Researcher: A tryptophan stands out at this site, among cysteines and patches of greasy and acidic side chains. The target is UPF0260 protein GJ654_18440 from Rhodoblastus acidophilus.

Target sequence: MARKGEKFWVDRSLADFSKSEWESLCDGCGRCCLVKLQDEDTGEIYFTDVGCRLLDAAKARCADYGHRSRRVTDCIRLDPESASSLTWLPPTCAYRLIGQGQDLPHWHPLVSGRKESVVEAGVSVVGRVYALEDDLSIDEQVERVVSWPGKVPRAAKGAKK

Starting minibinder, 63 residues: QRPIAAVLLRLAAGPHRVRLIEPYLARDASRPSGRVRVRTVFVQFSEEKAEELRRRARRLLAQ

A model of the two together, with the target as the first chain:
């Protein structure tokens, strides 16, 4: 929850936030949990509307599926402070915006005071996830390329002066 | 629209290697340190699916 009358994220680097501040920056949109394709010829990255297997598509958050013994040995850790991590995040993501020296948009819950503003701005994946990855074959996932997760929705534009 | 149409046409043109990037982020009190599975997959669509992808691409280009 944001501190009254103070924007703790202004002029700060991502490395300087407390854990509570860091967690509060996530807008809960769910876009980063969408499966992406990278074209080997061009190097370009495209979003799909297919969610990672842990995504709760109805709530746009990672499902806490009982952290029993999941081990993934071929995973690569994302470092949100690096430029390559910023490229993988959607253009609306607070971590990308702050890492690029920008302010939070008007619809961000820390600015609006409401979590619903993310959905109202069209930023959330709620209602827009076609399937989870475990429900589709690889071929079916690859054909699901869409443009919207890589774009800023019209309702999310228009910085207030 | 045009970038998506170009991808669909490339996929429809024959065998293609793509890298699947399957990120997930654990939202907790720690920093968002996501795990990413990156796999190179070989994709070759049937002629029926390839034609469907070409039709979808043409609709996007007509917009």
């Amino acid at each position: 929850m944001a501190r009254k009358g103070e924007k703790f994220w202004v002029d700060r680097s991502l490395a300087d936030f407390s854990k509570s501040e860091w967690e509060s920056l996530c807008d809960g949109c769910g876009r980063c949990c969408l499966v992406k394709l990278q074209d080997e010829d061009t190097g370009e990255i495209y979003f799909t509307d297919v969610g990672c297997r842990l995504l709760d598509a109805a709530k746009a958050r990672c499902a806490d599926y009982g952290h029993r013994s999941r081990r993934v040995t071929d995973c690569i850790r994302l470092d949100p402070e690096s430029a390559s991590s910023l490229t993988w995040l959607p253009p609306t993501c607070a971590y990308r915006l702050i890492g690029q020296g920008q302010d939070l948009p008007h619809w961000h819950p820390l600015v609006s005071g409401r979590k619903e503003s993310v959905v109202e701005a069209g930023v959330s994946v709620v209602g827009r996830v076609y399937a989870l990855e475990d429900d589709l074959s690889i071929d079916e996932q690859v054909e699901r390329v869409v443009s919207w997760p890589g774009k800023v929705p019209r309702a999310a534009k228009g910085a207030k002066k | 629209q045009r970038p998506i149409a170009a991808v669909l046409l490339r996929l429809a043109a024959g065998p293609h290697r793509v890298r699947l990037i399957e990120p997930y982020l654990a939202r907790d009190a720690s920093r968002p340190s996501g795990r990413v599975r990156v796999r190179t997959v070989f994709v070759q669509f049937s002629e029926e699916k390839a034609e469907e992808l070409r039709r979808r691409a043409r609709r996007l280009l007509a917009q």

Modeller: Every structure and binding effect here is a computational prediction, not a measurement.

Researcher: Tell me whether changing the binder's Ile4 to Met and Arg56 to Ser affects binding.

Modeller: It seems to: predicted binding weakens. In the first helix, Ile4 rests on target Val145, Val146 and Ser147. In the second, Arg56 hydrogen-bonds to the backbone of target Glu143 and Val145, probably beyond serine's reach. The variant has no reliable pose, and either change could be responsible.

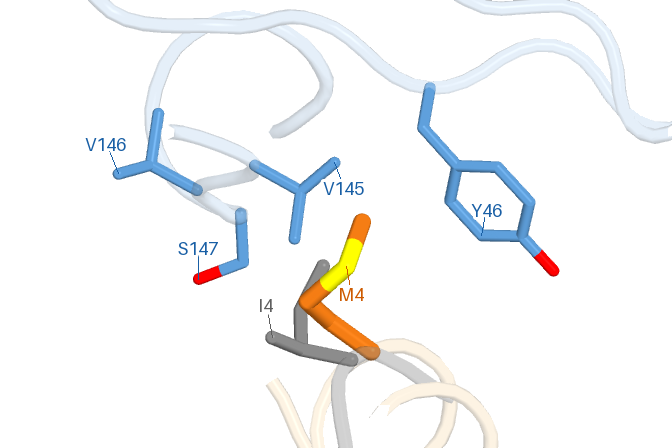
Ile4 to Met near target Val145, Val146 and Ser147, with the old side chain gray, the new orange and target residues blue. Only one of the repeated predictions is pictured each time, with dashes for its possible hydrogen bonds; a bond that most other predictions lack is treated as absent in the text.

Researcher: Do Asp28 to Leu and Gln44 to Leu leave affinity intact?

Modeller: No, predicted affinity drops, and the placement becomes uncertain. Both are loop residues: Asp28 has no lasting contact, and Gln44 only grazes target Asp139. The contacts don't explain the loss.

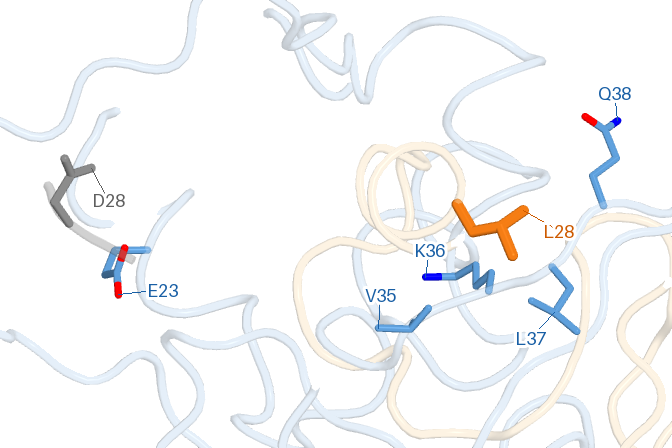
Asp28 to Leu, with target Val35, Lys36 and Leu37.

Researcher: Describe how the Tyr24 to Phe variant binds compared with the starting design.

Modeller: It is predicted to bind more weakly, with no dependable pose. This loop tyrosine lies against target Leu54. Phenylalanine keeps the ring and lacks only the hydroxyl, so that contact offers no clear reason.

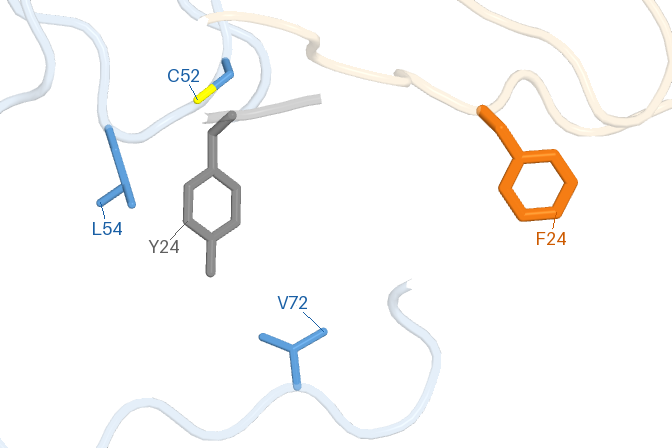
Tyr24 to Phe, with target Cys52, Leu54 and Val72.

Researcher: Does Phe45 to Ile affect binding?

Modeller: Modelled binding weakens. From its loop, Phe45 covers target Asp139, Val142 and Glu143. The variant can't be placed reliably, but a shorter, branched side chain plausibly covers less of that helix.

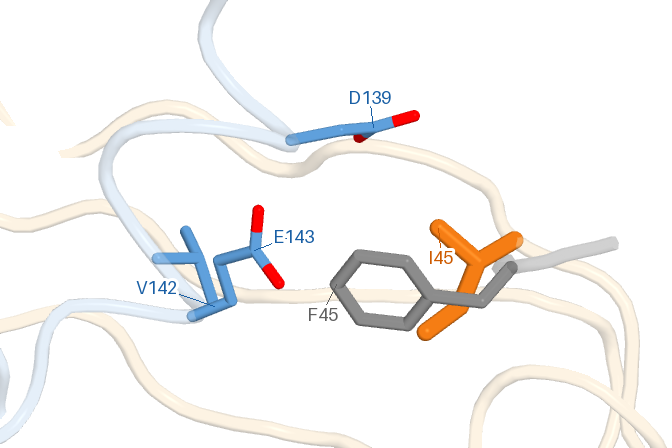
Phe45 to Ile, with target Asp139, Val142 and Glu143.

Researcher: Is affinity intact after Pro32 to Leu and Val43 to Ile?

Modeller: Predicted affinity actually increases. Loop residue 32 keeps target Trp22 and trades Tyr95 for Pro80 and Leu89. In the second strand, Ile43 adds target Asp139 to the Val142 contact valine makes. Extra nonpolar surface may help at either position. Both changes carry forward into the best design so far.

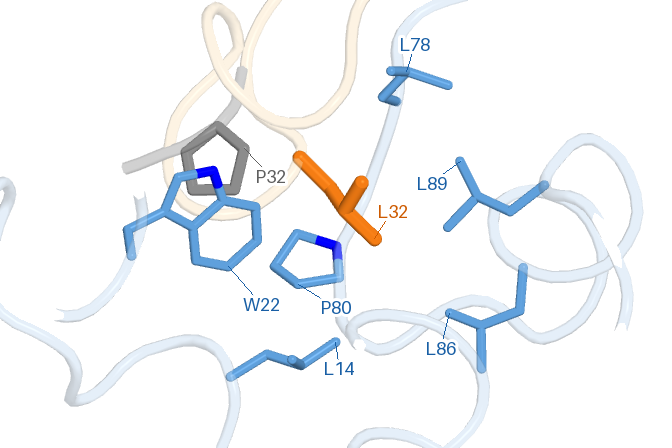
Pro32 to Leu, with target Trp22, Pro80 and Leu89.

Researcher: How does a variant with Leu32 to Tyr and Arg37 to Gln compare with that design?

Modeller: It is expected to bind more weakly, and its pose is unresolved. Tyrosine may be too bulky for leucine's spot by target Trp22, Pro80 and Leu89. Alternatively, glutamine may miss the contact that Arg37, in the second strand, makes with target Val72.

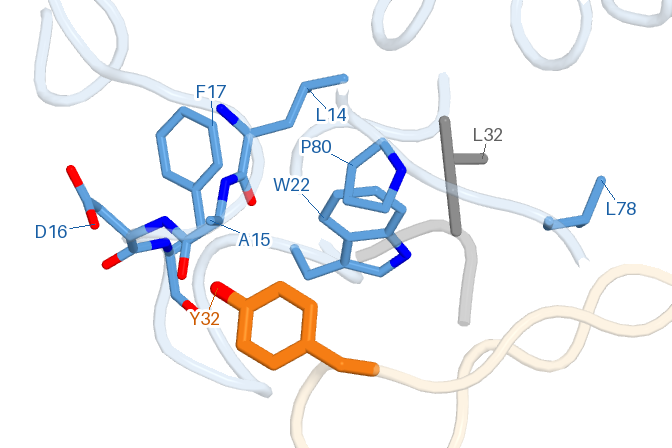
Leu32 to Tyr, with target Trp22, Leu78 and Pro80.

Researcher: Tell me whether Arg19 to Gln with Tyr24 to Met affects binding.

Modeller: Predicted binding weakens sharply. Arg19, in the first strand, pairs backbones with target Gln38 and lies against Glu40, where positive charge should suit. Tyr24 now bonds to the backbone of target Cys32 and touches Leu78 and Leu89. No credible pose shows which replacement matters.

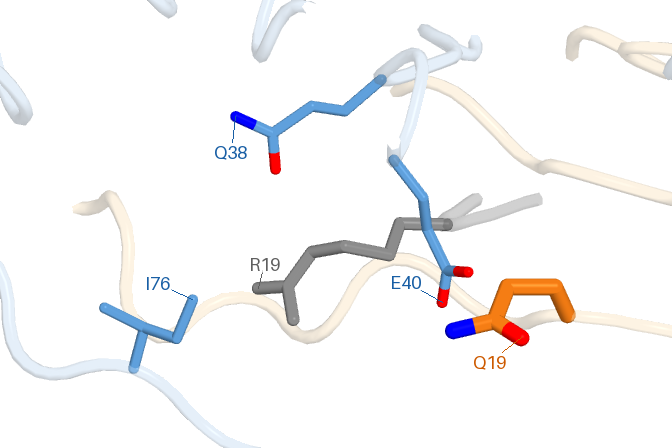
Arg19 to Gln, with target Gln38 and Glu40.

Researcher: Do Tyr24 to Glu and Val38 to Glu preserve affinity?

Modeller: No, computed affinity falls steeply, leaving no trustworthy pose. Besides removing the Tyr24 ring, this step charges a second-strand position that pairs with target Asp74 and touches Ile76. A carboxylate beside an acid and a greasy side chain is a plausible liability, though it isn't tested alone.

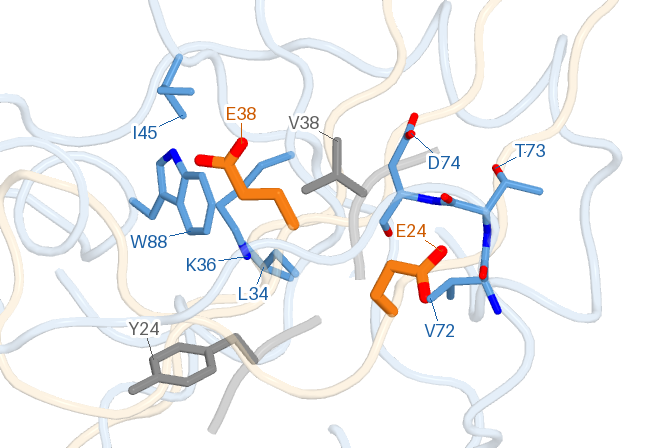
Tyr24 to Glu and Val38 to Glu, with target Val72, Asp74 and Trp88.

Researcher: Describe binding with Leu20 to Glu and Pro23 to Lys.

Modeller: It is predicted to be far weaker, with no settled placement. In the first strand, Leu20 nestles against target Val35, Leu37 and Ile138, while Pro23 meets Cys33, Cys52 and Arg68. Burying either new charge would probably be costly.

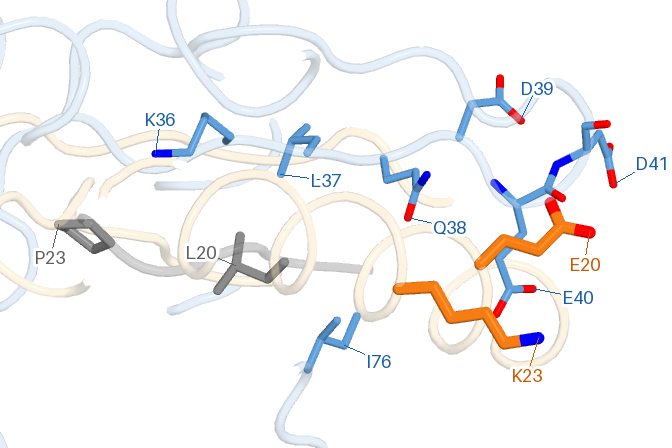
Leu20 to Glu and Pro23 to Lys, with target Lys36, Leu37 and Ile76.

Researcher: Do Tyr24 to Phe and Phe45 to Ser affect binding?

Modeller: Modelled binding weakens greatly, and the pose is uncertain. Phe24 already fares worse alone in the starting design, and serine offers little to replace the ring over target Asp139 and Glu143. Both may contribute.

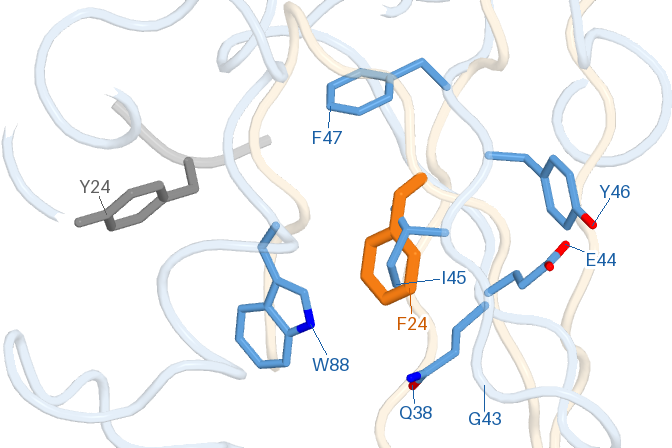
Tyr24 to Phe, with target Ile45, Tyr46 and Trp88.

Researcher: Does affinity hold with Glu22 to Ser and Phe45 to Leu?

Modeller: No, predicted affinity drops. Position 22, in the first strand, exchanges a salt bridge with target Arg68 for a hydrogen bond to Glu133. Leu45 keeps target Asp139 but loses Glu143. Binder Arg39 gains a salt bridge to that same Glu133, apparently without making up the difference.

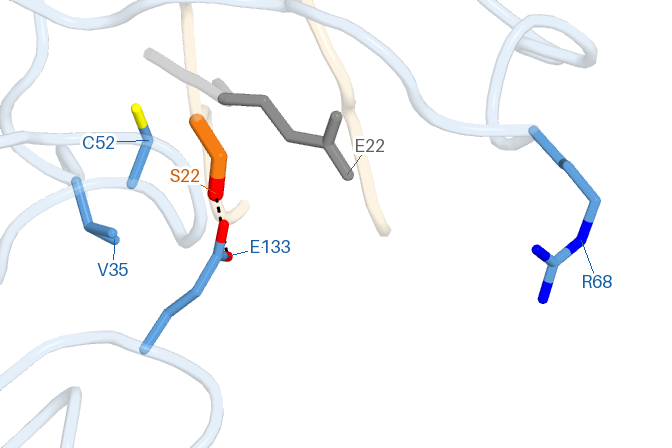
Glu22 to Ser, with target Arg68 and Glu133.

Researcher: How does Tyr24 to Glu with Ser30 to Pro compare with the best design so far?

Modeller: Binding is predicted to be weaker. The binder shifts, and Glu24 only brushes target Val72, giving up tyrosine's contacts with Cys32, Leu78 and Leu89. In the same loop, Pro30 loses serine's slight touch on target Trp22 and may constrain the backbone.

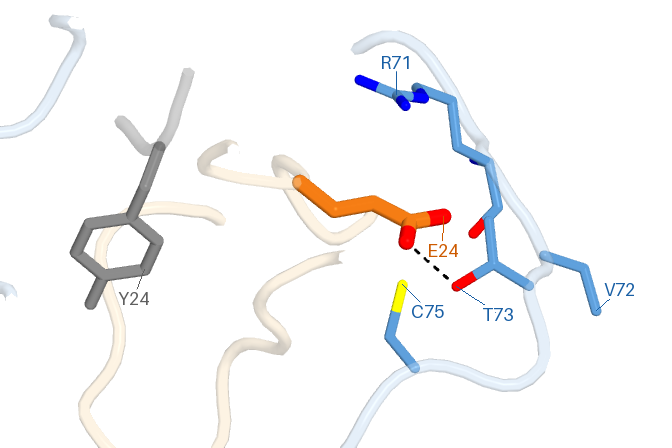
Tyr24 to Glu, with target Val72 and Cys75.

Researcher: Tell me whether Leu53 to Asn affects binding.

Modeller: It seems to: computed binding weakens, with no firm pose. Leu53 hardly reaches target Glu143, so contacts explain little. Asparagine is a poorer helix former and might unsettle the binder's second helix.

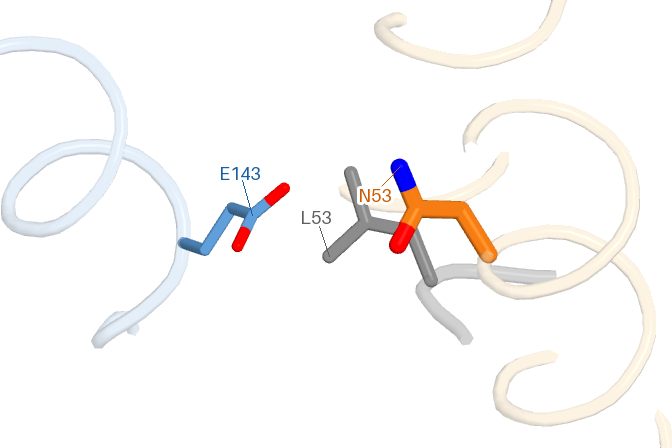
Leu53 to Asn, with target Glu143.

Researcher: Do Arg19 to Phe and Val36 to Ile leave affinity intact?

Modeller: No, predicted affinity drops heavily, and the binder can't be placed with confidence. Phenylalanine removes the positive charge beside target Glu40. In the second strand, Val36 pairs with target Ile76 and fits against Leu78 and Trp88, where a larger residue might crowd. Either could be the cause.

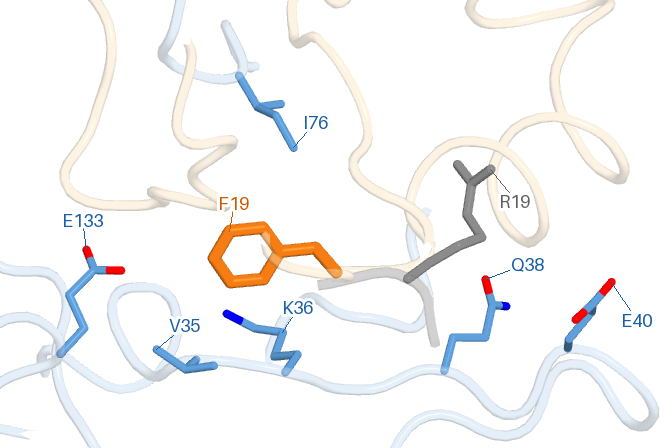
Arg19 to Phe, with target Gln38 and Glu40.

Researcher: Describe how the Val7 to Phe variant binds.

Modeller: It is predicted to bind far more tightly. From the first helix, valine reaches only target Tyr46, whereas phenylalanine also meets Leu37, Asp39 and Val145, apparently filling a largely nonpolar hollow. Binder His16 gains a hydrogen bond to target Asp39, although Leu25 and Arg27 lose contacts. This becomes the best design so far.

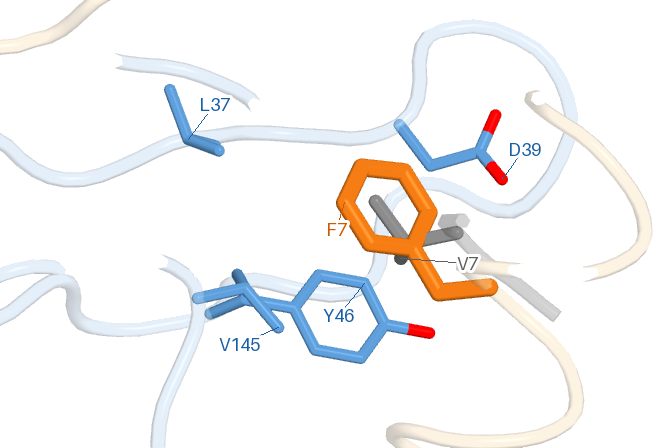
Val7 to Phe, with target Leu37, Asp39, Tyr46 and Val145.

Researcher: Does Gln1 to Asn affect binding?

Modeller: It doesn't appear to in the predictions. The shorter side chain loses a hydrogen bond to target Ser147, which suggests this bond at the chain's tip is worth little. Gln1 stays.

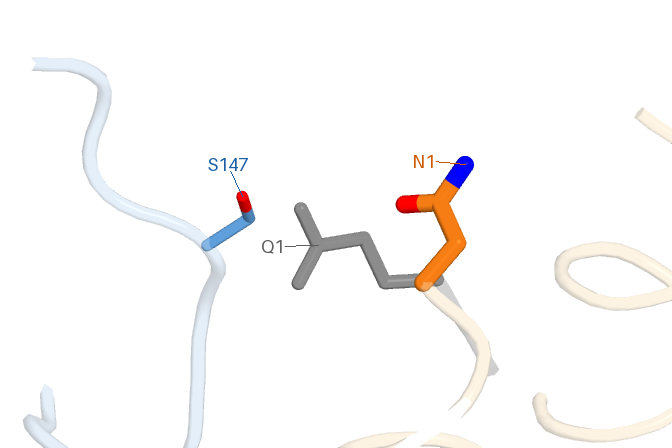
Gln1 to Asn, with target Ser147.

Researcher: Do Tyr24 to Glu and Leu32 to Ala preserve affinity?

Modeller: Predicted affinity actually increases, and both changes are kept. In the Phe7 design, neither Tyr24 nor Leu32 holds a lasting contact, so there is little to lose. Ala32 now sits against target Cys75 and Ile76 and makes a backbone hydrogen bond to Arg77, while Glu24 just skims Cys75. A smaller residue may let the loop settle closer, but neither change is isolated. Glu24 appears in two earlier losing steps, so context seems to matter.

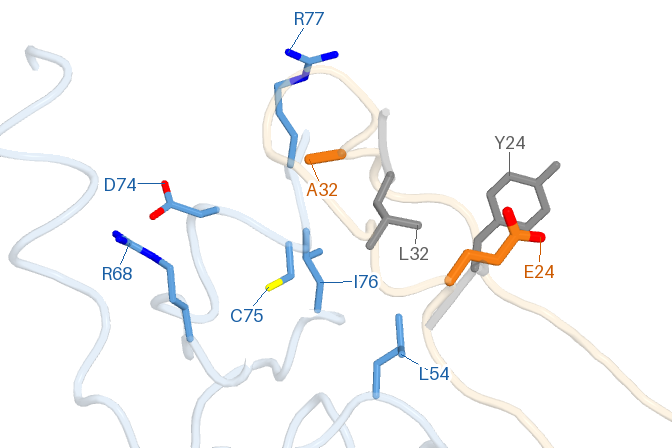
Leu32 to Ala and Tyr24 to Glu, with target Cys75, Ile76 and Arg77.

Researcher: How does Thr40 to Leu compare with that design?

Modeller: It is expected to bind more weakly. Either side chain, in the second strand, only grazes target Glu40. Elsewhere, binder Leu20, Glu22 and Pro23 lose contacts while Ile21 and Leu25 gain them, so the effect may be indirect.

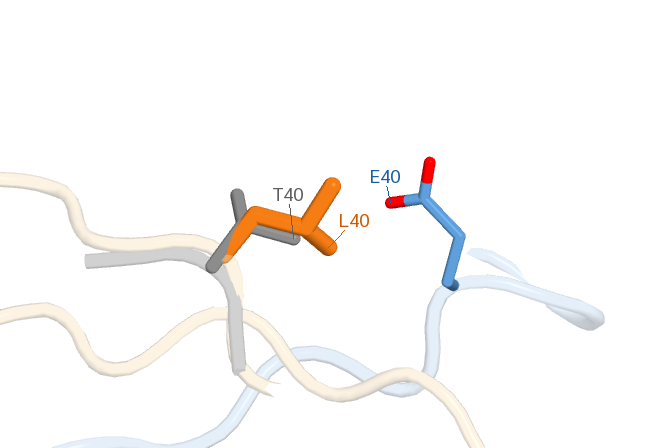
Thr40 to Leu, with target Glu40.

Researcher: Which design is best overall?

Modeller: The one with Phe7, Glu24, Ala32 and Ile43. It has a confidently modelled interface and is predicted to bind far better than the start.

Final sequence: QRPIAAFLLRLAAGPHRVRLIEPELARDASRASGRVRVRTVFIQFSEEKAEELRRRARRLLAQ

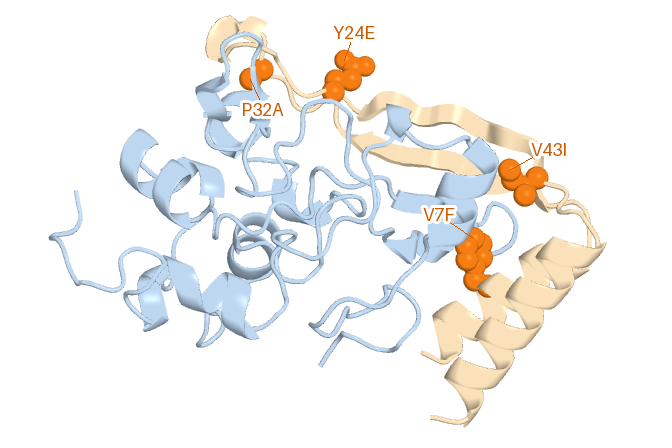
The final complex, with the target pale blue, the binder pale orange and side chains that differ from the start as orange spheres.

Researcher: What does this target want from a binder?

Modeller: The predictions favor nonpolar coverage. The clearest case is an aromatic ring at binder position 7, between target Leu37, Tyr46 and Val145. Binder Ile4, Leu20, Ile43 and Phe45 extend that coverage along the target from Ile138 to Ser147, while Pro23 and Val36 meet target Trp88.

They also favor a strand pairing with target Lys36, Gln38 and Glu40, with binder arginines at 10, 17 and 19 facing the acidic Asp39 and Glu40. In the final loop arrangement, a small residue at 32 suits the target stretch from Cys75 to Arg77.

They disfavor shrinking Phe45, replacing Arg19, putting charges at 20, 23 or 38, and Leu40 or Asn53. Much of that evidence comes from paired changes, so the blame on single positions is tentative.